# Mutating an antibody Fv against a BsuPI domain protein

The target is an intracellular proteinase inhibitor BsuPI domain-containing protein from Bacillaceae.

Target sequence: MGLEAKLTYSESGPDSVMLHFVVENNSDASEMVTFRSGQRYDYILYRDGVRIEQFSEGKMFTMIYEEIMVEPGQELSFDIPLKDLQPGRHKVIVWLADSAWPGVRDRLEFDI

Starting Fv, numbered sequentially along each chain: VH: EVTLKESGPALVKPTQTLTLTCTFSGFSLSTSGMGVGWIRQPPGKALEWLANIFWNDQKPYNPSLKNRLTISKDTSKNQVVLTMTNMDPVDTATYYCARIDNSPGPVWGQGTMVTVSS VL: DIQMTQSPSSLSASVGDRVTITCLASEDISKLLAWYQQKPGKAPKLLIYAASNLQSGVPSRFSGSGSGTDYTLTISSLQPEDFATYYCQQYYEYPLTFGGGTKVEIK

In silico complex, binder last:
Amino acid sequence: MGLEAKLTYSESGPDSVMLHFVVENNSDASEMVTFRSGQRYDYILYRDGVRIEQFSEGKMFTMIYEEIMVEPGQELSFDIPLKDLQPGRHKVIVWLADSAWPGVRDRLEFDI
Amino acid sequence: EVTLKESGPALVKPTQTLTLTCTFSGFSLSTSGMGVGWIRQPPGKALEWLANIFWNDQKPYNPSLKNRLTISKDTSKNQVVLTMTNMDPVDTATYYCARIDNSPGPVWGQGTMVTVSS
Amino acid sequence: DIQMTQSPSSLSASVGDRVTITCLASEDISKLLAWYQQKPGKAPKLLIYAASNLQSGVPSRFSGSGSGTDYTLTISSLQPEDFATYYCQQYYEYPLTFGGGTKVEIK
């Protein structure tokens, strides 16, 4: 139904992973994404049930406004590095930084 | 036609406070999304961003200089003022103001050279 | 803070050459990158914004590309008036940061 998210990952080192966050237009209509700042995505990371960080915390994104039309079958892709991870069961929740698309999010779990 | 012009002293002694004024025309800081920024360039060196001020009075500062910078606007006069305290010879540079909107700096002033020396 | 590493710092080329300048960001800047041209004694002039969008009035021989952390400015056929220093700038997050510049000299 419109834009859909898929989150995968790849190992990028012994204590690091690269998240692959993909937002695809699976409909027959063009869909608009509106960014009201430089921010494109956000995430929350947990380790063993404990909240470790949120991506947007401590960042001051620019006030640049951008509208992106995503045509049918097009996608937006983001590679999100997670580095210096401690051992444990990790969970990460990633979402698109457009509040008009609250359902464009996904999550995954992985072990370090 | 959009223009911006910087004005202020050409020579400042160490420890003094620099006050620069950007006077602009062809746009208004009352317009949603509009901003003015300040950038400096030491002779022969790279550009360094200092501060922005936006229509909604948000004022991002370069954190390396935050304790020394103050930015303000007078929308009725089409002016933005930058104040920089405790000037030092390393602050010698050309100072530019620029319009900020949907792109980072589509129009710049000509710049004003400020020399800091005894 | 996002550091912008620009290369080369200088280059010499002949009229008609294809020139490529690169800019590496220390973090993903999601194509929120601008390219400026600066001639001696003049203010910088915006060439490219959003990594690939040509600013109004800029000749089509200038183009930009890239994503993530890696960005490129290309001049497809260098002209005598392209003698200048070129800067990249990220505008993804504050503080806004510039590359160190690339001086292009005509042989």

All structures and binding outcomes here are computational predictions, and none has been measured.

## 1. VL L32D

VL L32D is predicted to be severely damaging. The leucine lies against target G38 and R40, whereas the aspartate variant cannot be placed reliably on the target. Losing nonpolar contact probably costs more than a charge near R40 returns.

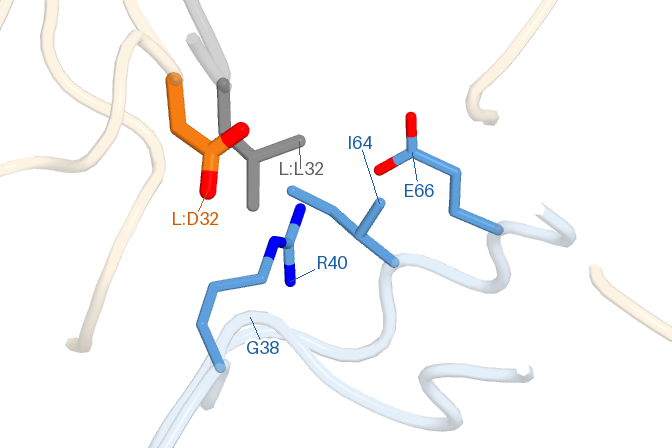
VL L32D beside target G38, R40, I64 and E66, with the old side chain gray, the new one orange and the target blue. Only one of the repeated predictions is pictured each time, with dashes for its possible hydrogen bonds; some don't hold up in repeat predictions, and the text doesn't count them.

## 2. VL Y94S

With VL Y94S, predicted binding is much weaker. The tyrosine covers target M60, F61 and T62 and shares a backbone hydrogen bond with M60. Serine yields no dependable binding mode, suggesting that the ring helps hold this backbone pairing in place.

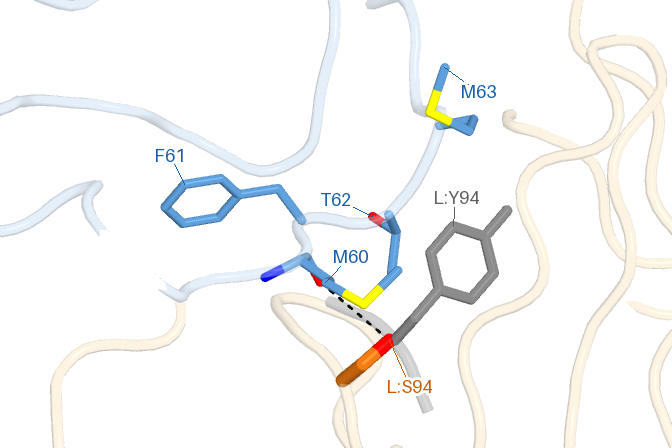
VL Y94S beside target M60, F61, T62 and M63.

## 3. VL S30Q, L32D and E93I

Together, VL S30Q, L32D and E93I underperform in silico. VL Q30 still meets target R40, while VL D32 forms a salt bridge with R40 and touches target I64. VL I93 rests on target K59 and F61, but the salt bridges from VL E93 and E27 to K59 disappear. The setback is smaller than with L32D alone, so the accompanying mutations may partly compensate.

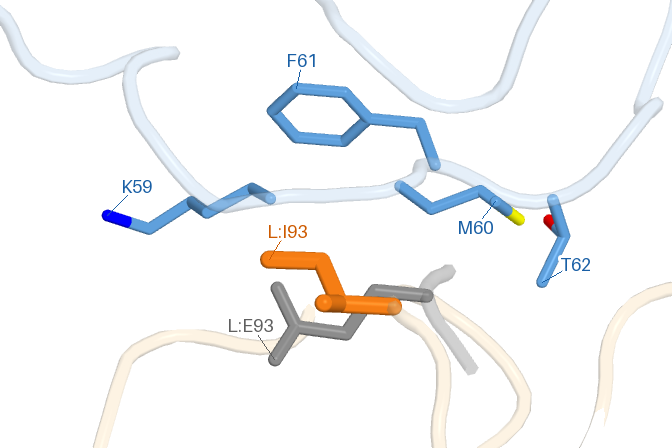
VL E93I beside target K59, M60, F61 and T62.

## 4. VH N102F

VH N102F is predicted to be tolerated, with no clear gain. Either side chain only grazes target I64, and a new contact between VH W55 and target M63 makes little apparent difference. The starting Fv remains the parent sequence.

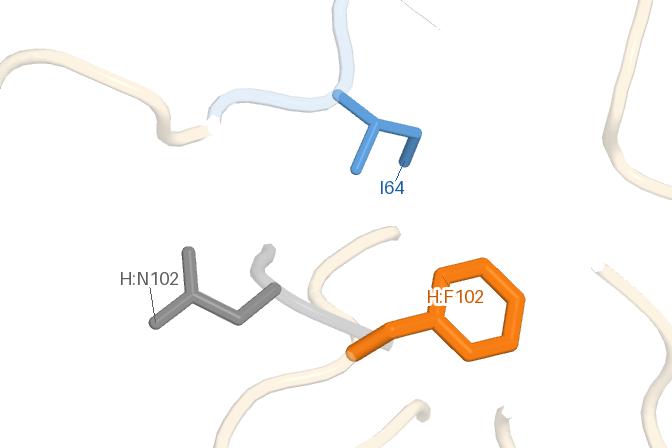
VH N102F near target I64, with the old binder overlaid on the new pose.

## 5. VL E93Y

VL E93Y greatly outperforms the parent sequence in silico and is carried forward. Glutamate forms a salt bridge with target K59 and touches F61; tyrosine packs against both. VL E27 also loses its bridge to K59, while the VL S26 backbone gains a hydrogen bond to target K83 and VH W55 meets target M63. The lysine's hydrocarbon stem and the nearby phenyl ring seem to suit tyrosine better than a charge.

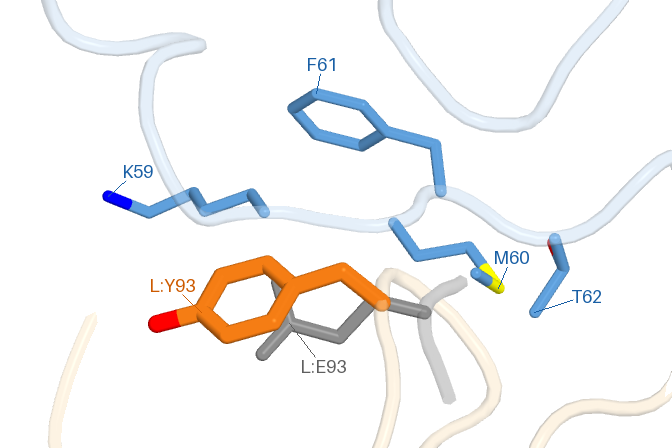
VL E93Y beside target K59, M60, F61 and T62.

## 6. VH F54L, I100L and G105I

With VH F54L, I100L and G105I, the modelled interface improves, and all three join the parent sequence. VH position 54 gives up packing against target M63 and just brushes M60, while VH Q58 shifts from M63 to M60. VH positions 100 and 105 make no sustained target contact before or after, so any effect may come through loop shape. No single mutation can be credited.

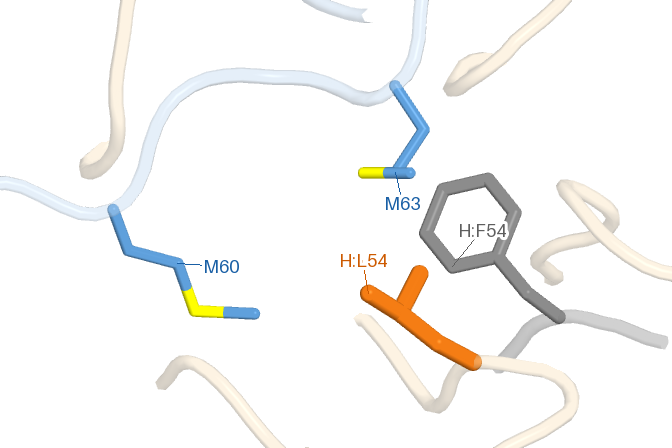
VH F54L near target M60 and M63.

## 7. VH L54F and D101N, VL Y93F

The design combining VH L54F and D101N with VL Y93F is predicted to bind more weakly. VH F54 and Q58 return to target M63, and the faint contact at VH 101 moves from target M63 to I64. VL F93 keeps its contacts with target K59 and F61 but lacks the hydroxyl. Any of these changes could contribute.

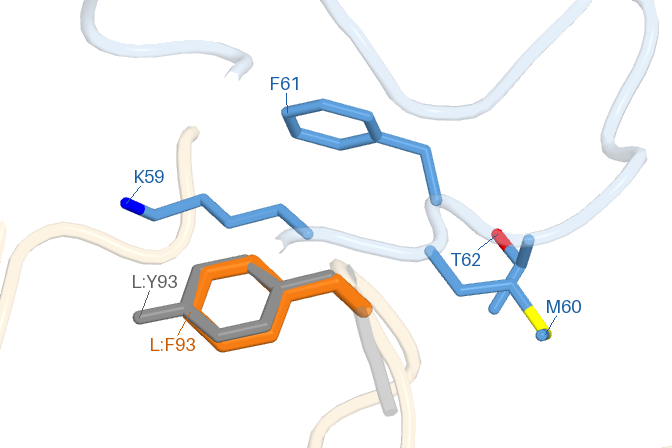
VL Y93F beside target K59, M60, F61 and T62.

## 8. VL Y92R, Y94H and L96V

Under VL Y92R, Y94H and L96V, the modelled interface deteriorates sharply. In the parent sequence, VL Y92 covers target G38, F55 and F61, VL Y94 covers target M60 and T62, and both make backbone hydrogen bonds. VL L96 only skims T62. The variant has no reliable docked position, plausibly because both tyrosines are gone.

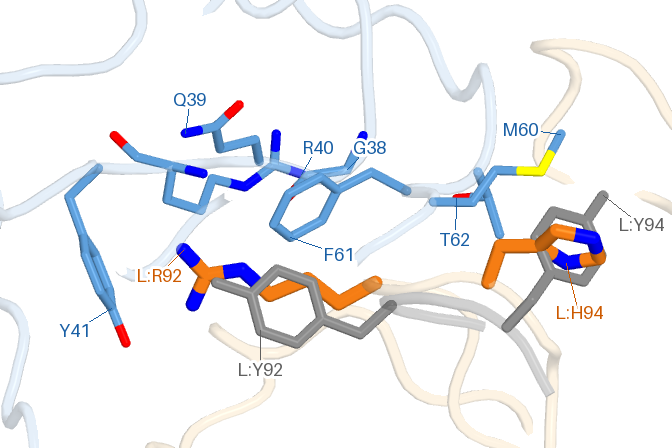
VL Y92R and Y94H overlaid on the earlier pose, near target G38 to Y41 and M60 to T62.

## 9. VH Q58L and D101S, VL N53K

VH Q58L and D101S with VL N53K leave predicted binding about level and are not kept. VH L58 meets target M60 as glutamine does, and VH L54 gains contact with target M63. VH S101 and VL K53 scarcely reach target I64 and E66, respectively, which may be why they add little.

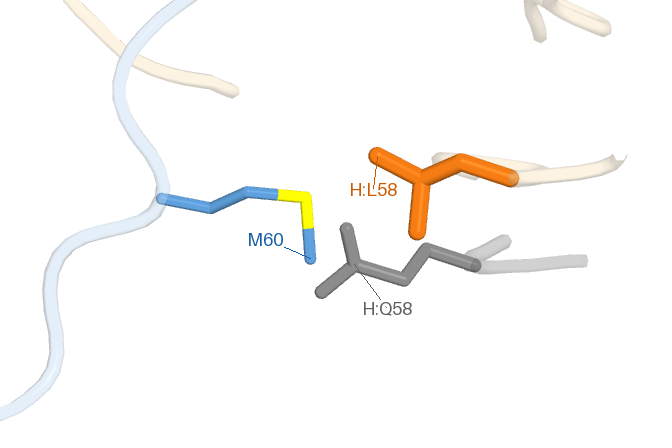
VH Q58L beside target M60.

## 10. VH S32G

VH S32G is neutral in silico and is not adopted. Neither serine nor glycine engages the target consistently here.

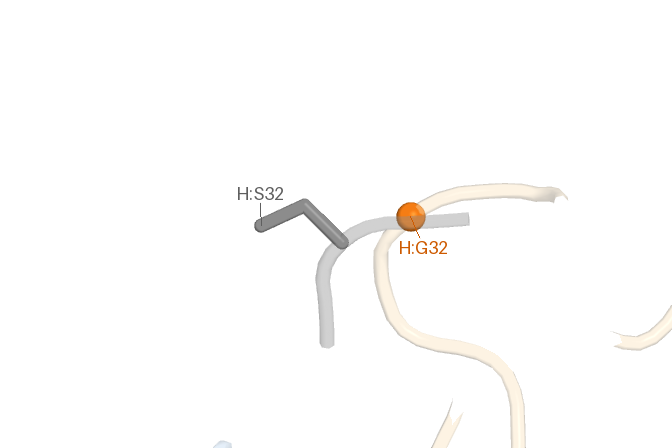
VH S32G, with no target residue close enough to draw.

## 11. VL Y93T

Predicted binding is far weaker with VL Y93T. Threonine touches target M60 and F61 instead of K59 and F61, and VH Q58 leaves M60. A restored salt bridge from VL E27 to K59 and contact between VH L54 and target M63 do not compensate. The short side chain probably cannot replace the ring's broad surface.

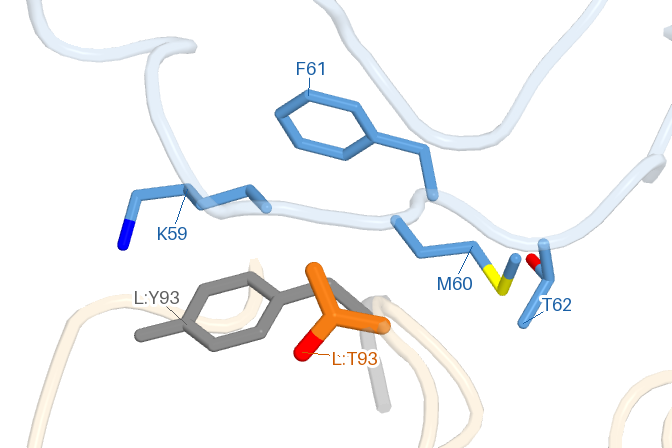
VL Y93T beside target K59, M60, F61 and T62.

## 12. VL Y93W

VL Y93W underperforms the parent sequence in silico. Tryptophan retains target K59 and F61 and also reaches F55, so the contacts alone do not explain the loss. Tyrosine's shape or hydroxyl may fit better.

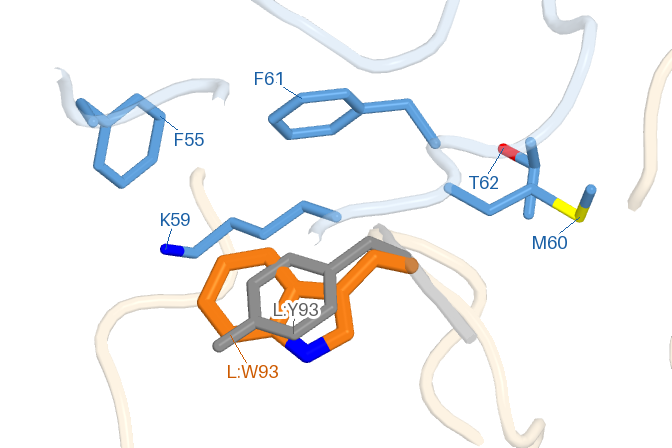
VL Y93W beside target F55 and K59 to T62.

## 13. VH D101V

VH D101V is predicted to be tolerated, without displacing the parent sequence. Aspartate only brushes target M63 and valine makes no lasting contact, so little seems to be at stake.

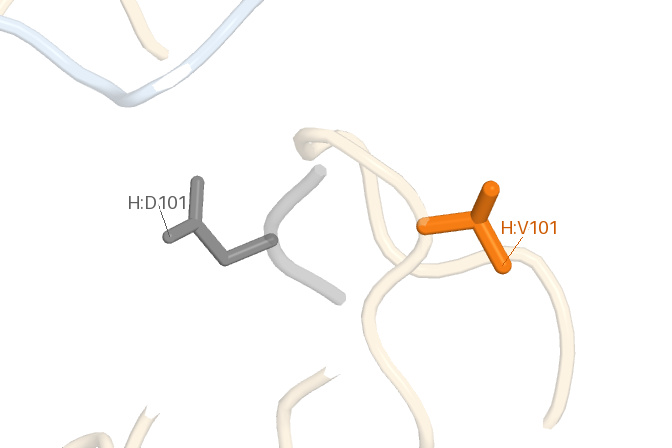
VH D101V, with the old binder overlaid on the new pose and no target residue close enough to draw.

## 14. VH S103R, VL L32Y and Y92F

Combining VH S103R with VL L32Y and Y92F is predicted to be highly damaging. VH R103 loses a marginal contact with target I64, and VL F92 preserves the tyrosine's contacts. VL Y32 leaves target G38, packs against R40 and I64, and hydrogen-bonds to R40 and E66. These contacts offer no clear cause, and they show that added hydrogen bonds need not improve a design.

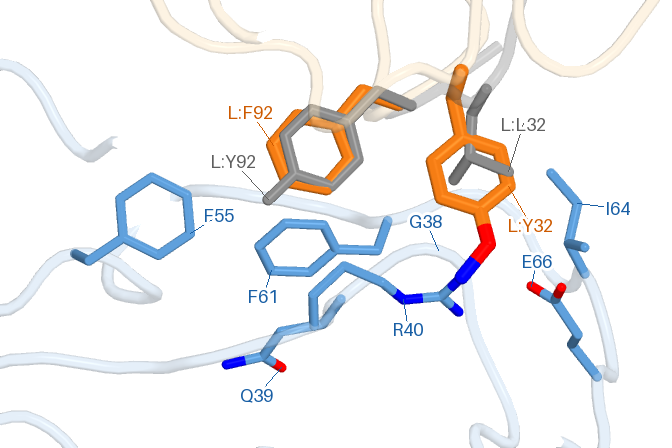
VL Y92F and L32Y near target G38, R40, F55, F61, I64 and E66.

## 15. VH L54E

The VH L54E design is predicted to bind more weakly. A light touch on target M60 becomes one on M63. A carboxylate is costly to strip of water, and these methionines probably offer little in return.

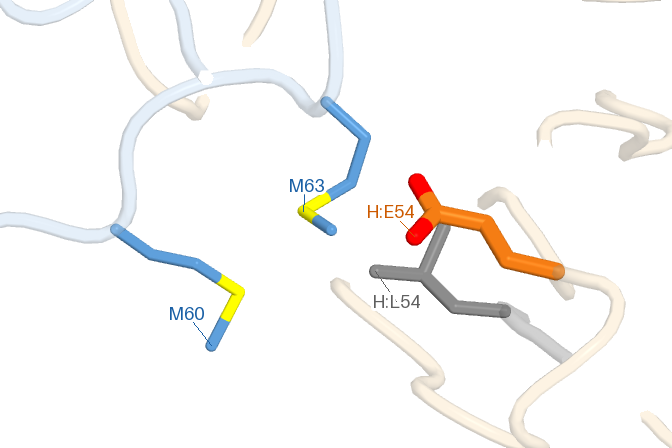
VH L54E near target M60 and M63.

## 16. VL L32D

On the current parent sequence, VL L32D makes predicted binding much weaker. The side chain exchanges target G38 for I64, with no salt bridge to R40. As in design 1, the site appears to prefer leucine's nonpolar surface.

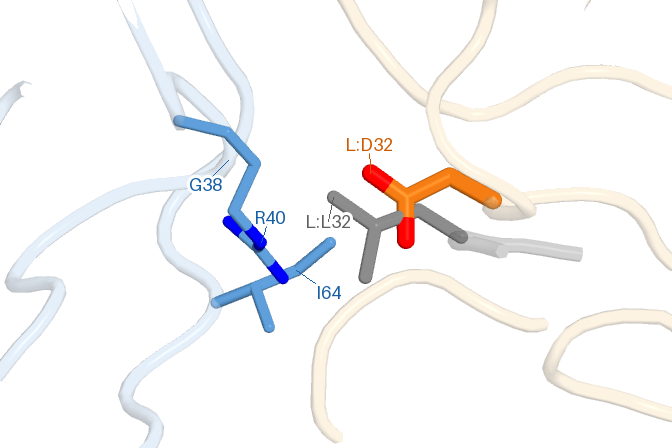
VL L32D beside target G38, R40 and I64.

## 17. VH Q58M, VL Y91V and Y92S

The modelled interface deteriorates greatly with VH Q58M plus VL Y91V and Y92S. VH M58 still meets target M60, and VL V91 keeps its contacts with target T62 and I64. VL S92 retains backbone bonding to T62 but loses target G38, F55 and F61. That lost packing is the likeliest cause, although it is not tested alone.

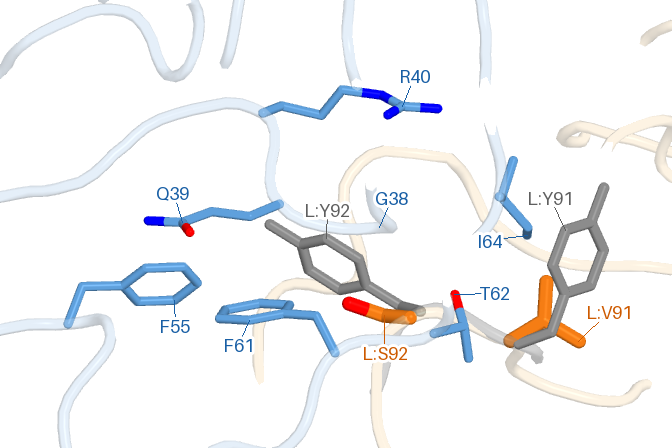
VL Y92S and Y91V near target G38, F55, F61, T62 and I64.

## 18. VH L54M, Q58Y and P104E

VH L54M, Q58Y and P104E underperform by a wide margin in silico. VH M54 settles against target M63, VH Y58 spans M60 and M63, and VH E104 presses closer to target I64, while VH P60 loses target M60. A charge beside isoleucine, a loop loosened by losing proline or crowding by tyrosine could each outweigh the added packing.

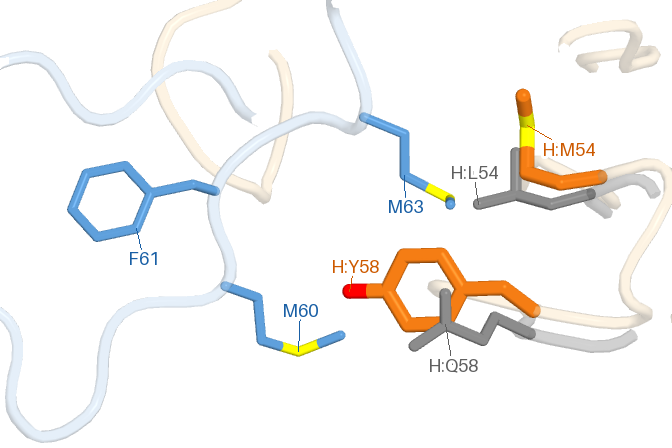
VH Q58Y and L54M near target M60, F61 and M63, with the old binder overlaid on the new pose.

## Final sequence

Design 6 is the best overall and is predicted to bind far more tightly than the starting Fv. It carries VL E93Y and VH F54L, I100L and G105I.

Final Fv: VH: EVTLKESGPALVKPTQTLTLTCTFSGFSLSTSGMGVGWIRQPPGKALEWLANILWNDQKPYNPSLKNRLTISKDTSKNQVVLTMTNMDPVDTATYYCARLDNSPIPVWGQGTMVTVSS VL: DIQMTQSPSSLSASVGDRVTITCLASEDISKLLAWYQQKPGKAPKLLIYAASNLQSGVPSRFSGSGSGTDYTLTISSLQPEDFATYYCQQYYYYPLTFGGGTKVEIK

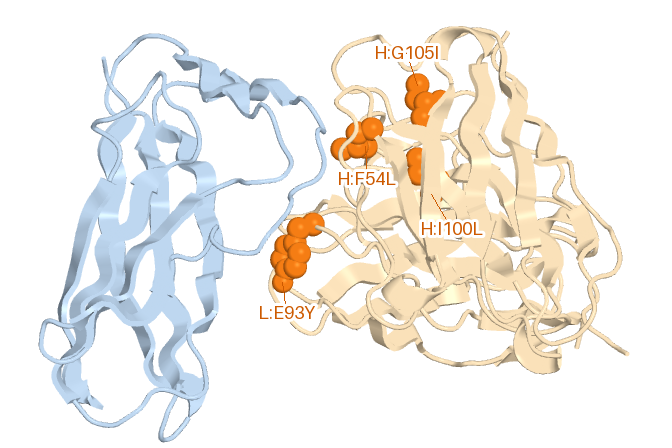
The final complex, with the target pale blue, the binder pale orange and side chains that differ from the start as orange spheres.

## What the predictions favor

The predictions favor a run of tyrosines, VL Y91 to Y94 in CDR-L3, along the target loop from K59 to I64. VL Y91 and Y92 hydrogen-bond through their backbones to target T62, as VL Y94 does to target M60. Side-chain packing appears to matter too, including VL Y92 against target G38, F55 and F61. Single mutations give the clearest evidence: tyrosine outperforms glutamate, threonine and tryptophan at VL 93, and serine at VL 94.

Around this core, the models favor leucine at VL 32 against target G38, and uncharged residues facing target M60 and M63. VH Q58 and P60 cover the first methionine, and VH W55 and N102 the second. VH 32, 101 and 102 accept the single mutations tried, without gain.

The predictions argue against acidic residues at VL 32 or VH 54, against shrinking the CDR-L3 tyrosines, and against giving up VL Y93 for salt bridges to target K59.